The target is a flavodoxin-like domain-containing protein from Eubacteriales.

Target sequence: MKRLVVYYSLSGNTKNAAEKIAGMLDADIMKLETVKPMPKSFAAQIIVGGGQVALKHVPEIKPLEKDPAQYDEIILGTPIWNSKGVPAVNAFLKDKDAAAKVTSVFILSGGGEIGKCVDALAAQLPNLKNKVSLLDKKHEASKENDTKISQFADAVKAGAE

Starting minibinder sequence: SIAESLKLTDAEKERDVEMARRFFEREGVPPADIPYLLATIRQKRRMIAAGAGYDAVADHLQELIDANRGNPQLVAILSEARTLSGEMR

All structures and binding effects here are computed predictions, so experiments could tell a different story.

## Candidate 1: Arg45Asn

Arg45Asn shortens a residue in binder helix 3 that only grazes target Ala43. For this variant, predicted affinity holds steady, and the starting design stays. Asn45 lightly brushes target Ser41 and Ala43, suggesting a peripheral position where arginine's charge adds little.

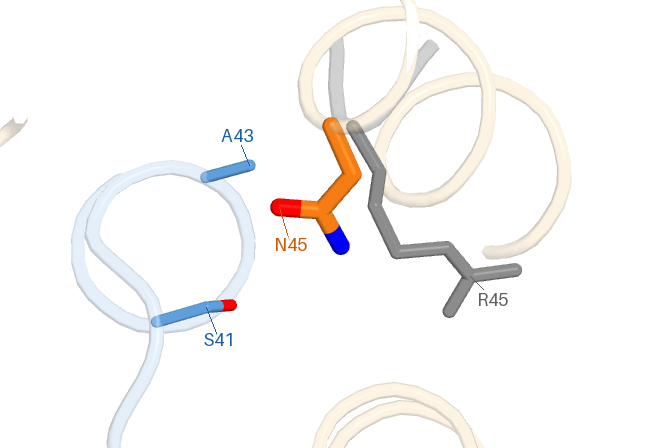
Arg45Asn beside target Ser41 and Ala43, with the old side chain gray, the new one orange and target residues blue. In every panel, a dashed line is a polar contact in that particular model; the text counts only contacts that most of the models share.

## Candidate 2: Glu27Gly and Ala81Tyr

Glu27Gly removes a helix 2 side chain that touches target Leu55 and hydrogen-bonds to His57, while Ala81Tyr enlarges a helix 5 residue facing target Ile46 and Ile47. Were the binder to take on both, the expected result would be a large loss of binding.

Gly27 loses the hydrogen bond, and Tyr81 meets the same two isoleucines. Lost polar contact, a less stable helix or aromatic crowding could each be responsible.

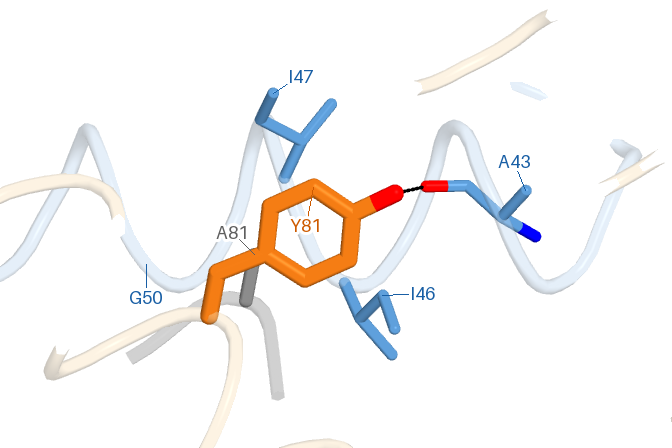
Ala81Tyr among target Ala43, Ile46, Ile47 and Gly50.

## Candidate 3: Glu80Ala

Glu80Ala trims a helix 5 glutamate that lies against target Gly50, Val53 and Ala54 and hydrogen-bonds to Asn82. If tested, it is predicted to come out ahead of the starting design, and it is carried forward.

Ala80 still covers target Gly50 and Val53, and its backbone bonds to Asn82. Binder Glu87 also gains a bond to that asparagine's backbone. This largely nonpolar patch probably suits a methyl group better than a carboxylate.

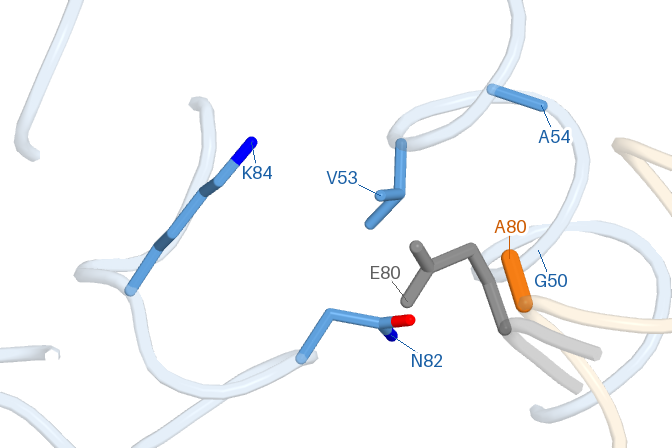
Glu80Ala with target Gly50, Val53, Ala54 and Asn82.

## Candidate 4: Arg45Asn on the Ala80 design

Arg45Asn again replaces the arginine skimming target Ala43. Once it is introduced, the modelled interaction persists essentially unaltered, and the mutation is left out. Asn45 again sits at the fringe of target Ser41 and Ala43, apparently too loosely to matter.

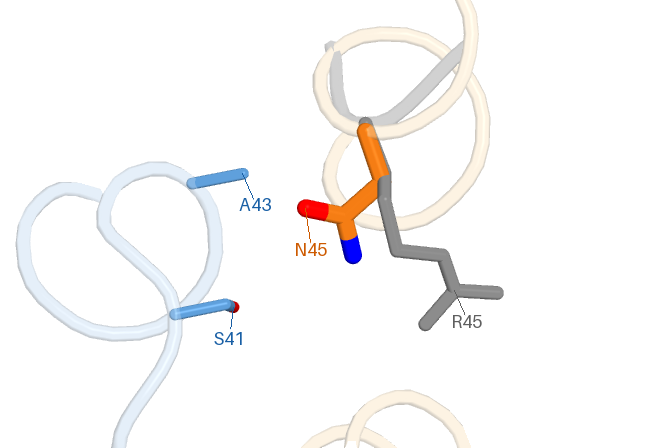
Arg45Asn near target Ser41 and Ala43.

## Candidate 5: Arg45Trp and Met88Val

Arg45Trp puts a large ring near target Ala43, and Met88Val shortens a helix 5 residue nestled among target Leu10, Gln45, Ile46 and Trp81. Under this pair, predicted affinity goes down, so neither is kept.

Trp45 hydrogen-bonds to target Ser41, but Val88 trades methionine's partners for target Phe42. Valine may be too short for this pocket, although its effect is not isolated.

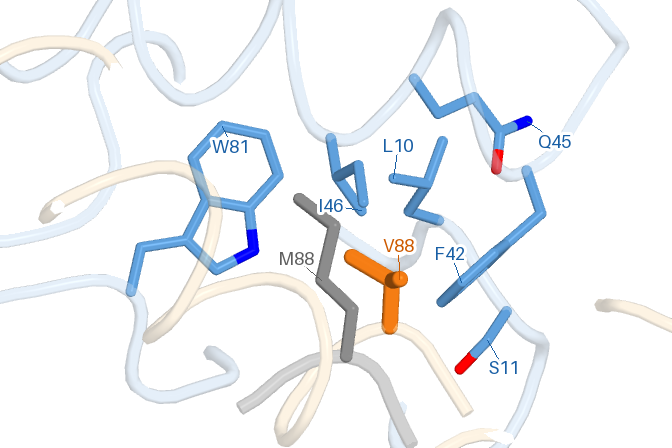
Met88Val with target Leu10, Phe42, Gln45, Ile46 and Trp81.

## Candidate 6: Glu87Gln and Met88Ile

Glu87Gln neutralizes a residue that rests on target Ile80 and Trp81 and bonds to the backbone of Asn82 and Ser83. Met88Ile puts a branched side chain in the pocket by target Leu10. For this variant, computed affinity is about the same, and neither mutation is adopted.

Gln87 keeps all but the Ser83 bond, while Ile88 exchanges target Ile46 for Phe42. The charge at 87 seems dispensable, unless the two effects cancel.

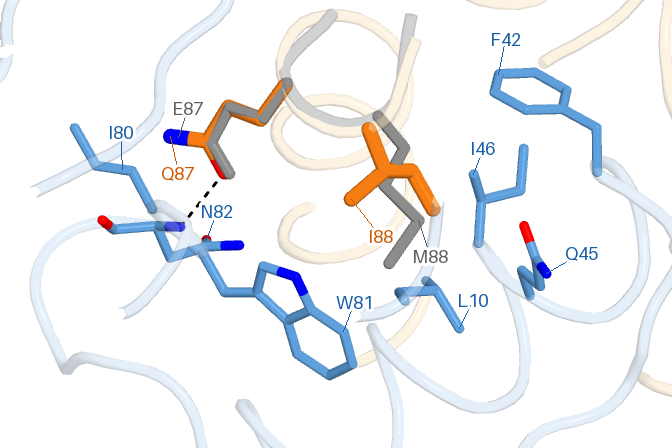
Glu87Gln and Met88Ile with target Leu10, Phe42, Gln45, Ile80, Trp81 and Asn82.

## Candidate 7: Ala81Ile and Met88Leu

Ala81Ile adds bulk against target Ile46 and Ile47, and Met88Leu replaces the methionine touching target Leu10, Gln45, Ile46 and Trp81. Were the binder to take on both, the predicted result would be improved binding. Both join Ala80 in the best design so far.

Ile81 retains both isoleucine contacts and reaches target Gly50, while Leu88 meets target Leu10, Phe42 and Trp81. Closer hydrophobic fit is a plausible cause, but neither mutation can be credited alone.

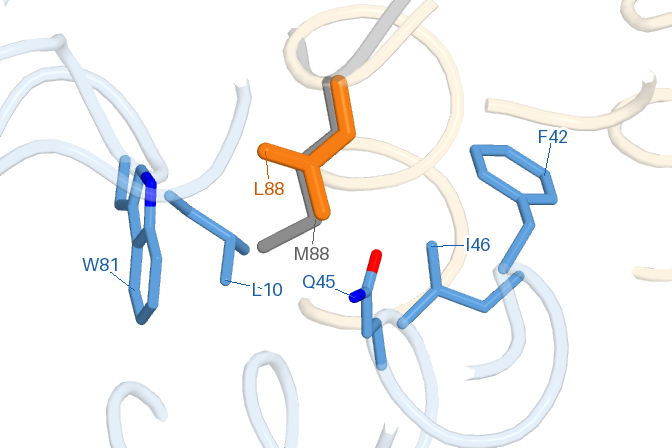
Met88Leu among target Leu10, Phe42, Gln45, Ile46 and Trp81.

## Candidate 8: Phe23Met

Phe23Met removes a helix 2 ring spanning target Val48, Gly51, Gln52, Leu55 and His57. If tested, it is expected to fall behind the best design so far. Met23 no longer reaches target Leu55 or His57, so the slender, flexible chain may cover this surface too poorly.

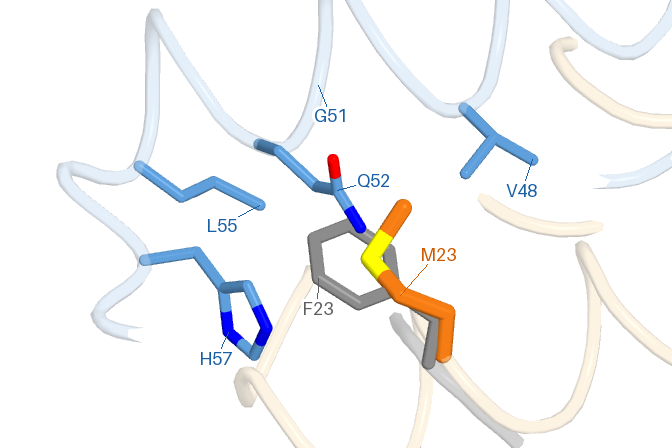
Phe23Met facing target Val48, Gly51, Gln52, Leu55 and His57.

## Candidate 9: Glu87Asp

Glu87Asp shortens the acid that lies on target Ile80 and Trp81 and bonds to the Asn82 backbone. Once it is introduced, the modelled interaction strengthens, and the mutation is retained.

Asp87 gives up the packing but keeps the hydrogen bond. Binder Ala80 now touches target Ala54, and binder Leu88 reaches target Gln45, suggesting that the shorter link lets helix 5 settle more snugly.

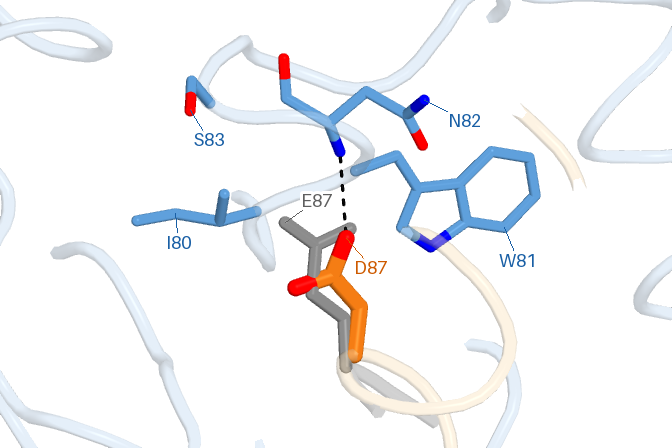
Glu87Asp beside target Ile80, Trp81, Asn82 and Ser83.

## Candidate 10: Arg89Tyr

Arg89Tyr changes the binder's terminal residue, which leans on target Lys138 despite their like charges and bonds to it through its own backbone. Under this mutation, predicted affinity drops sharply. No reliable bound structure emerges, so contacts cannot explain why removing an apparent repulsion fares so badly.

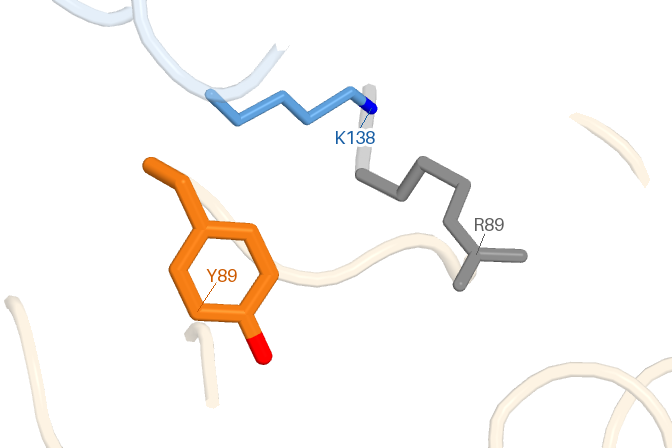
Arg89Tyr laid onto the earlier design's pose beside target Lys138.

## Candidate 11: Leu84Tyr

Leu84Tyr enlarges a helix 5 residue seated between target Ile46, Gly49 and Trp81. For this variant, predicted affinity declines steeply.

Tyr84 adds target Gly50 to those partners, but binder Ala80 loses its bond to target Asn82, and binder Glu12 its salt bridge to target Lys40. The ring probably wedges the binder out of position.

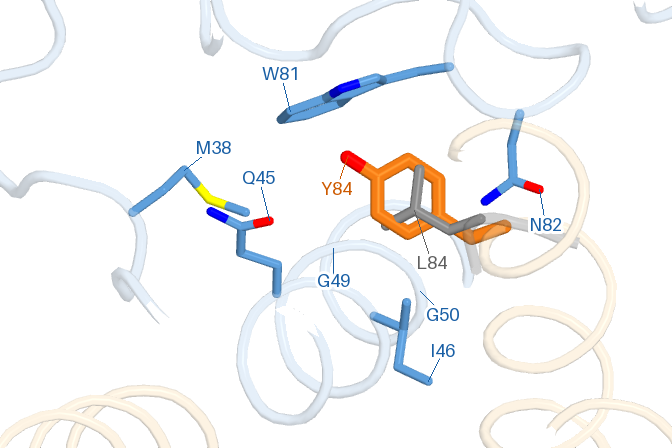
Leu84Tyr with target Ile46, Gly49, Gly50, Trp81 and Asn82.

## Candidate 12: Asp16Ser

Asp16Ser alters a helix 2 residue that touches target Pro39 and Ala44 and hydrogen-bonds to the Lys40 and Ser41 backbone and the Ser41 side chain. Were the binder to adopt it, a large loss of binding would be expected.

The variant cannot be placed on the target with confidence. Serine is probably unable to replace a carboxylate that accepts several hydrogen bonds at once.

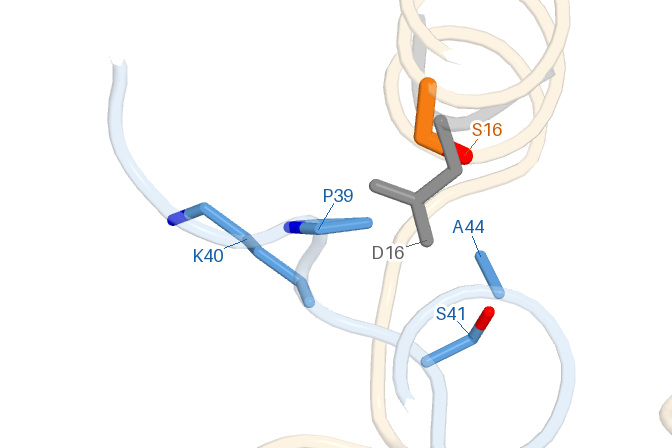
Asp16Ser laid onto the earlier design's pose by target Pro39, Lys40, Ser41 and Ala44.

## Candidate 13: Ala20Asp and Ile81Met

Ala20Asp charges a helix 2 position just within reach of target Val48, and Ile81Met replaces the branched residue on target Ile46, Ile47 and Gly50. If tested, the pair is predicted to come out far behind the best design so far.

The bound arrangement is uncertain. A charge in nonpolar surroundings could be to blame, as could losing isoleucine's compact shape.

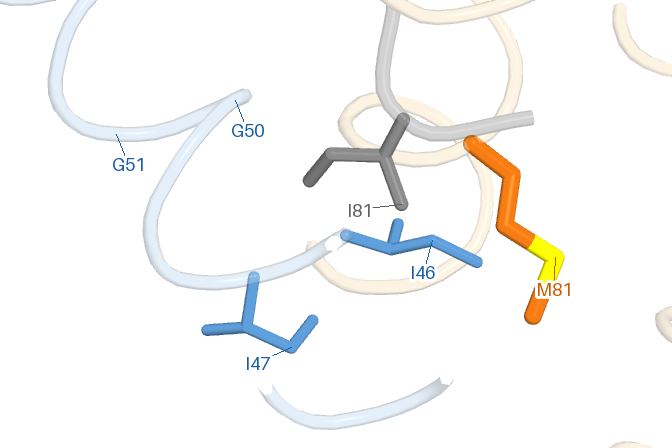
Ile81Met with target Ile46, Ile47, Gly50 and Gly51.

## Candidate 14: Arg26Leu and Leu61Met

Arg26Leu removes a positive helix 2 residue lying against the like-charged target Lys36, and Leu61Met changes a helix 4 residue grazing target Ile46. Once both are introduced, the computed interaction weakens.

Leu26 scarcely reaches the lysine, and Met61 has no consistent target contact. Arginine's packing may outweigh its repulsion, or methionine may disturb the binder's core.

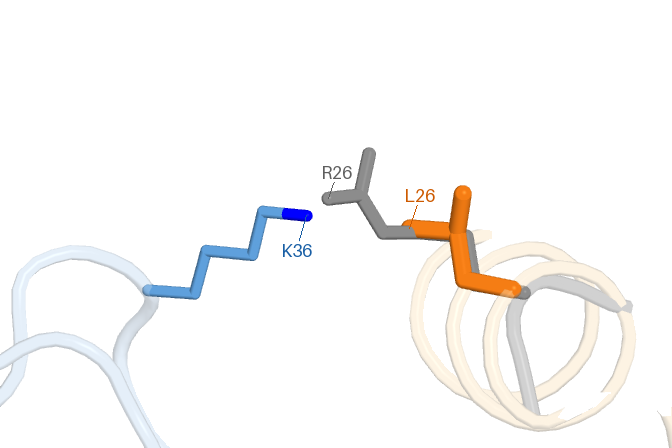
Arg26Leu beside target Lys36.

## Candidate 15: Ser85Val

Ser85Val puts a branched, nonpolar side chain where helix 5 meets target Ile46. Under this mutation, predicted affinity goes down greatly.

Val85 keeps that contact, but binder Leu88 loses target Leu10, Gln45 and Trp81. The added bulk seems to lever the helix end away from its pocket.

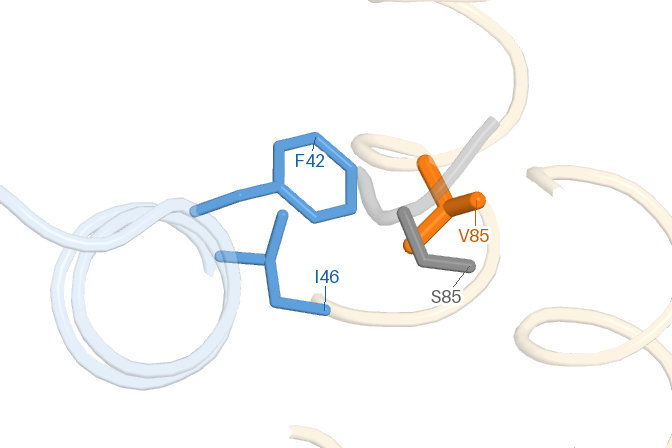
Ser85Val next to target Phe42 and Ile46.

## Candidate 16: Phe23Leu

Phe23Leu replaces the ring covering target Val48, Gly51, Gln52, Leu55 and His57. For this variant, predicted affinity holds steady, and Phe23 stays.

Leu23 loses only target Leu55, which binder Phe24 and Val29 pick up. Unlike methionine, it still touches target His57, suggesting that coverage matters more than aromaticity.

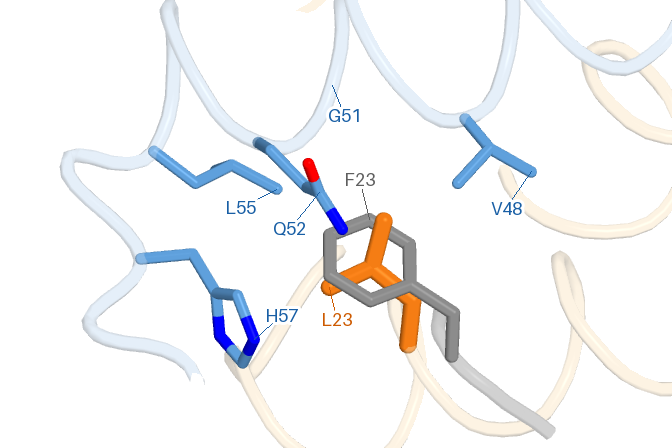
Phe23Leu facing target Val48, Gly51, Gln52, Leu55 and His57.

## Candidate 17: Leu84Ile

Leu84Ile moves the branch point of the side chain between target Ile46, Gly49 and Trp81. Were the binder to take it on, the predicted result would be much weaker binding.

Ile84 keeps those partners and adds target Val53, yet binder Ala80 loses its bond to target Asn82, as it does with Tyr84. Leucine's particular shape appears to keep the helix aligned.

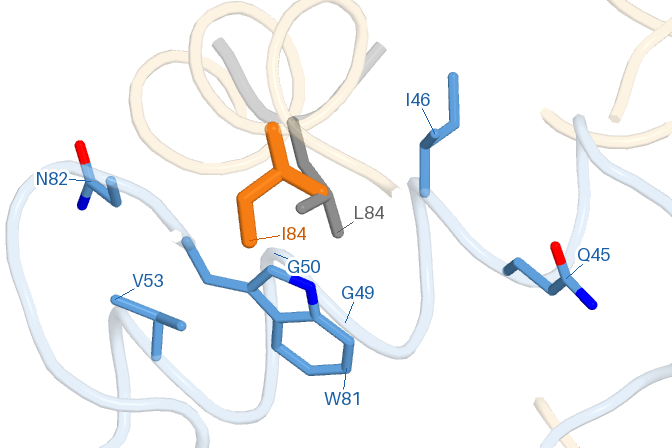
Leu84Ile with target Ile46, Gly49, Val53, Trp81 and Asn82.

## The resulting design

The best design overall carries Glu80Ala, Ala81Ile, Glu87Asp and Met88Leu. It is predicted to bind far better than the start, with a confidently modelled interface.

Final sequence: SIAESLKLTDAEKERDVEMARRFFEREGVPPADIPYLLATIRQKRRMIAAGAGYDAVADHLQELIDANRGNPQLVAILSAIRTLSGDLR

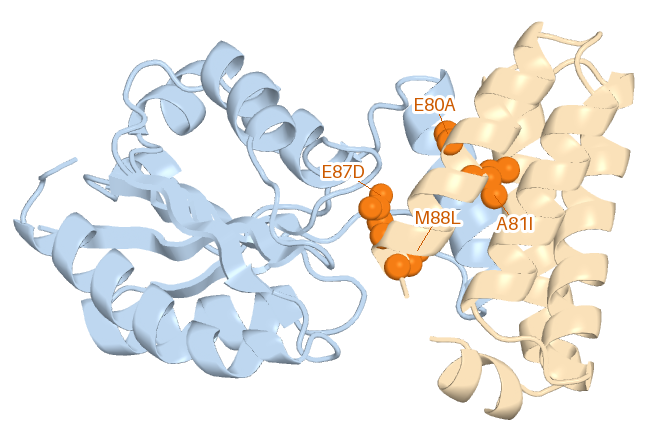
The final complex, with the target pale blue, the binder pale orange and the mutated side chains as orange spheres.

## What this target wants

The predictions favor closely fitted, mostly aliphatic side chains on binder helix 5: alanine at 80 over target Gly50, leucine at 84 against target Ile46 and Trp81, and isoleucine at 81 together with leucine at 88. They also prefer a small serine at 85 and a short acid at 87 bonding to the target's Asn82 backbone.

On helix 2, they favor Asp16 anchoring the target's Lys40–Ser41 loop, and phenylalanine or leucine at 23 reaching target His57. Binder Arg89 is best kept, as are Arg26 and Glu27 on the weaker evidence of paired mutations, while position 45 tolerates asparagine.

The changes to avoid are tyrosine or isoleucine at 84, valine at 85, serine at 16, methionine at 23 and tyrosine at 89. Aspartate at 20, tyrosine or methionine at 81 and valine at 88 are also suspect, though none is tried alone.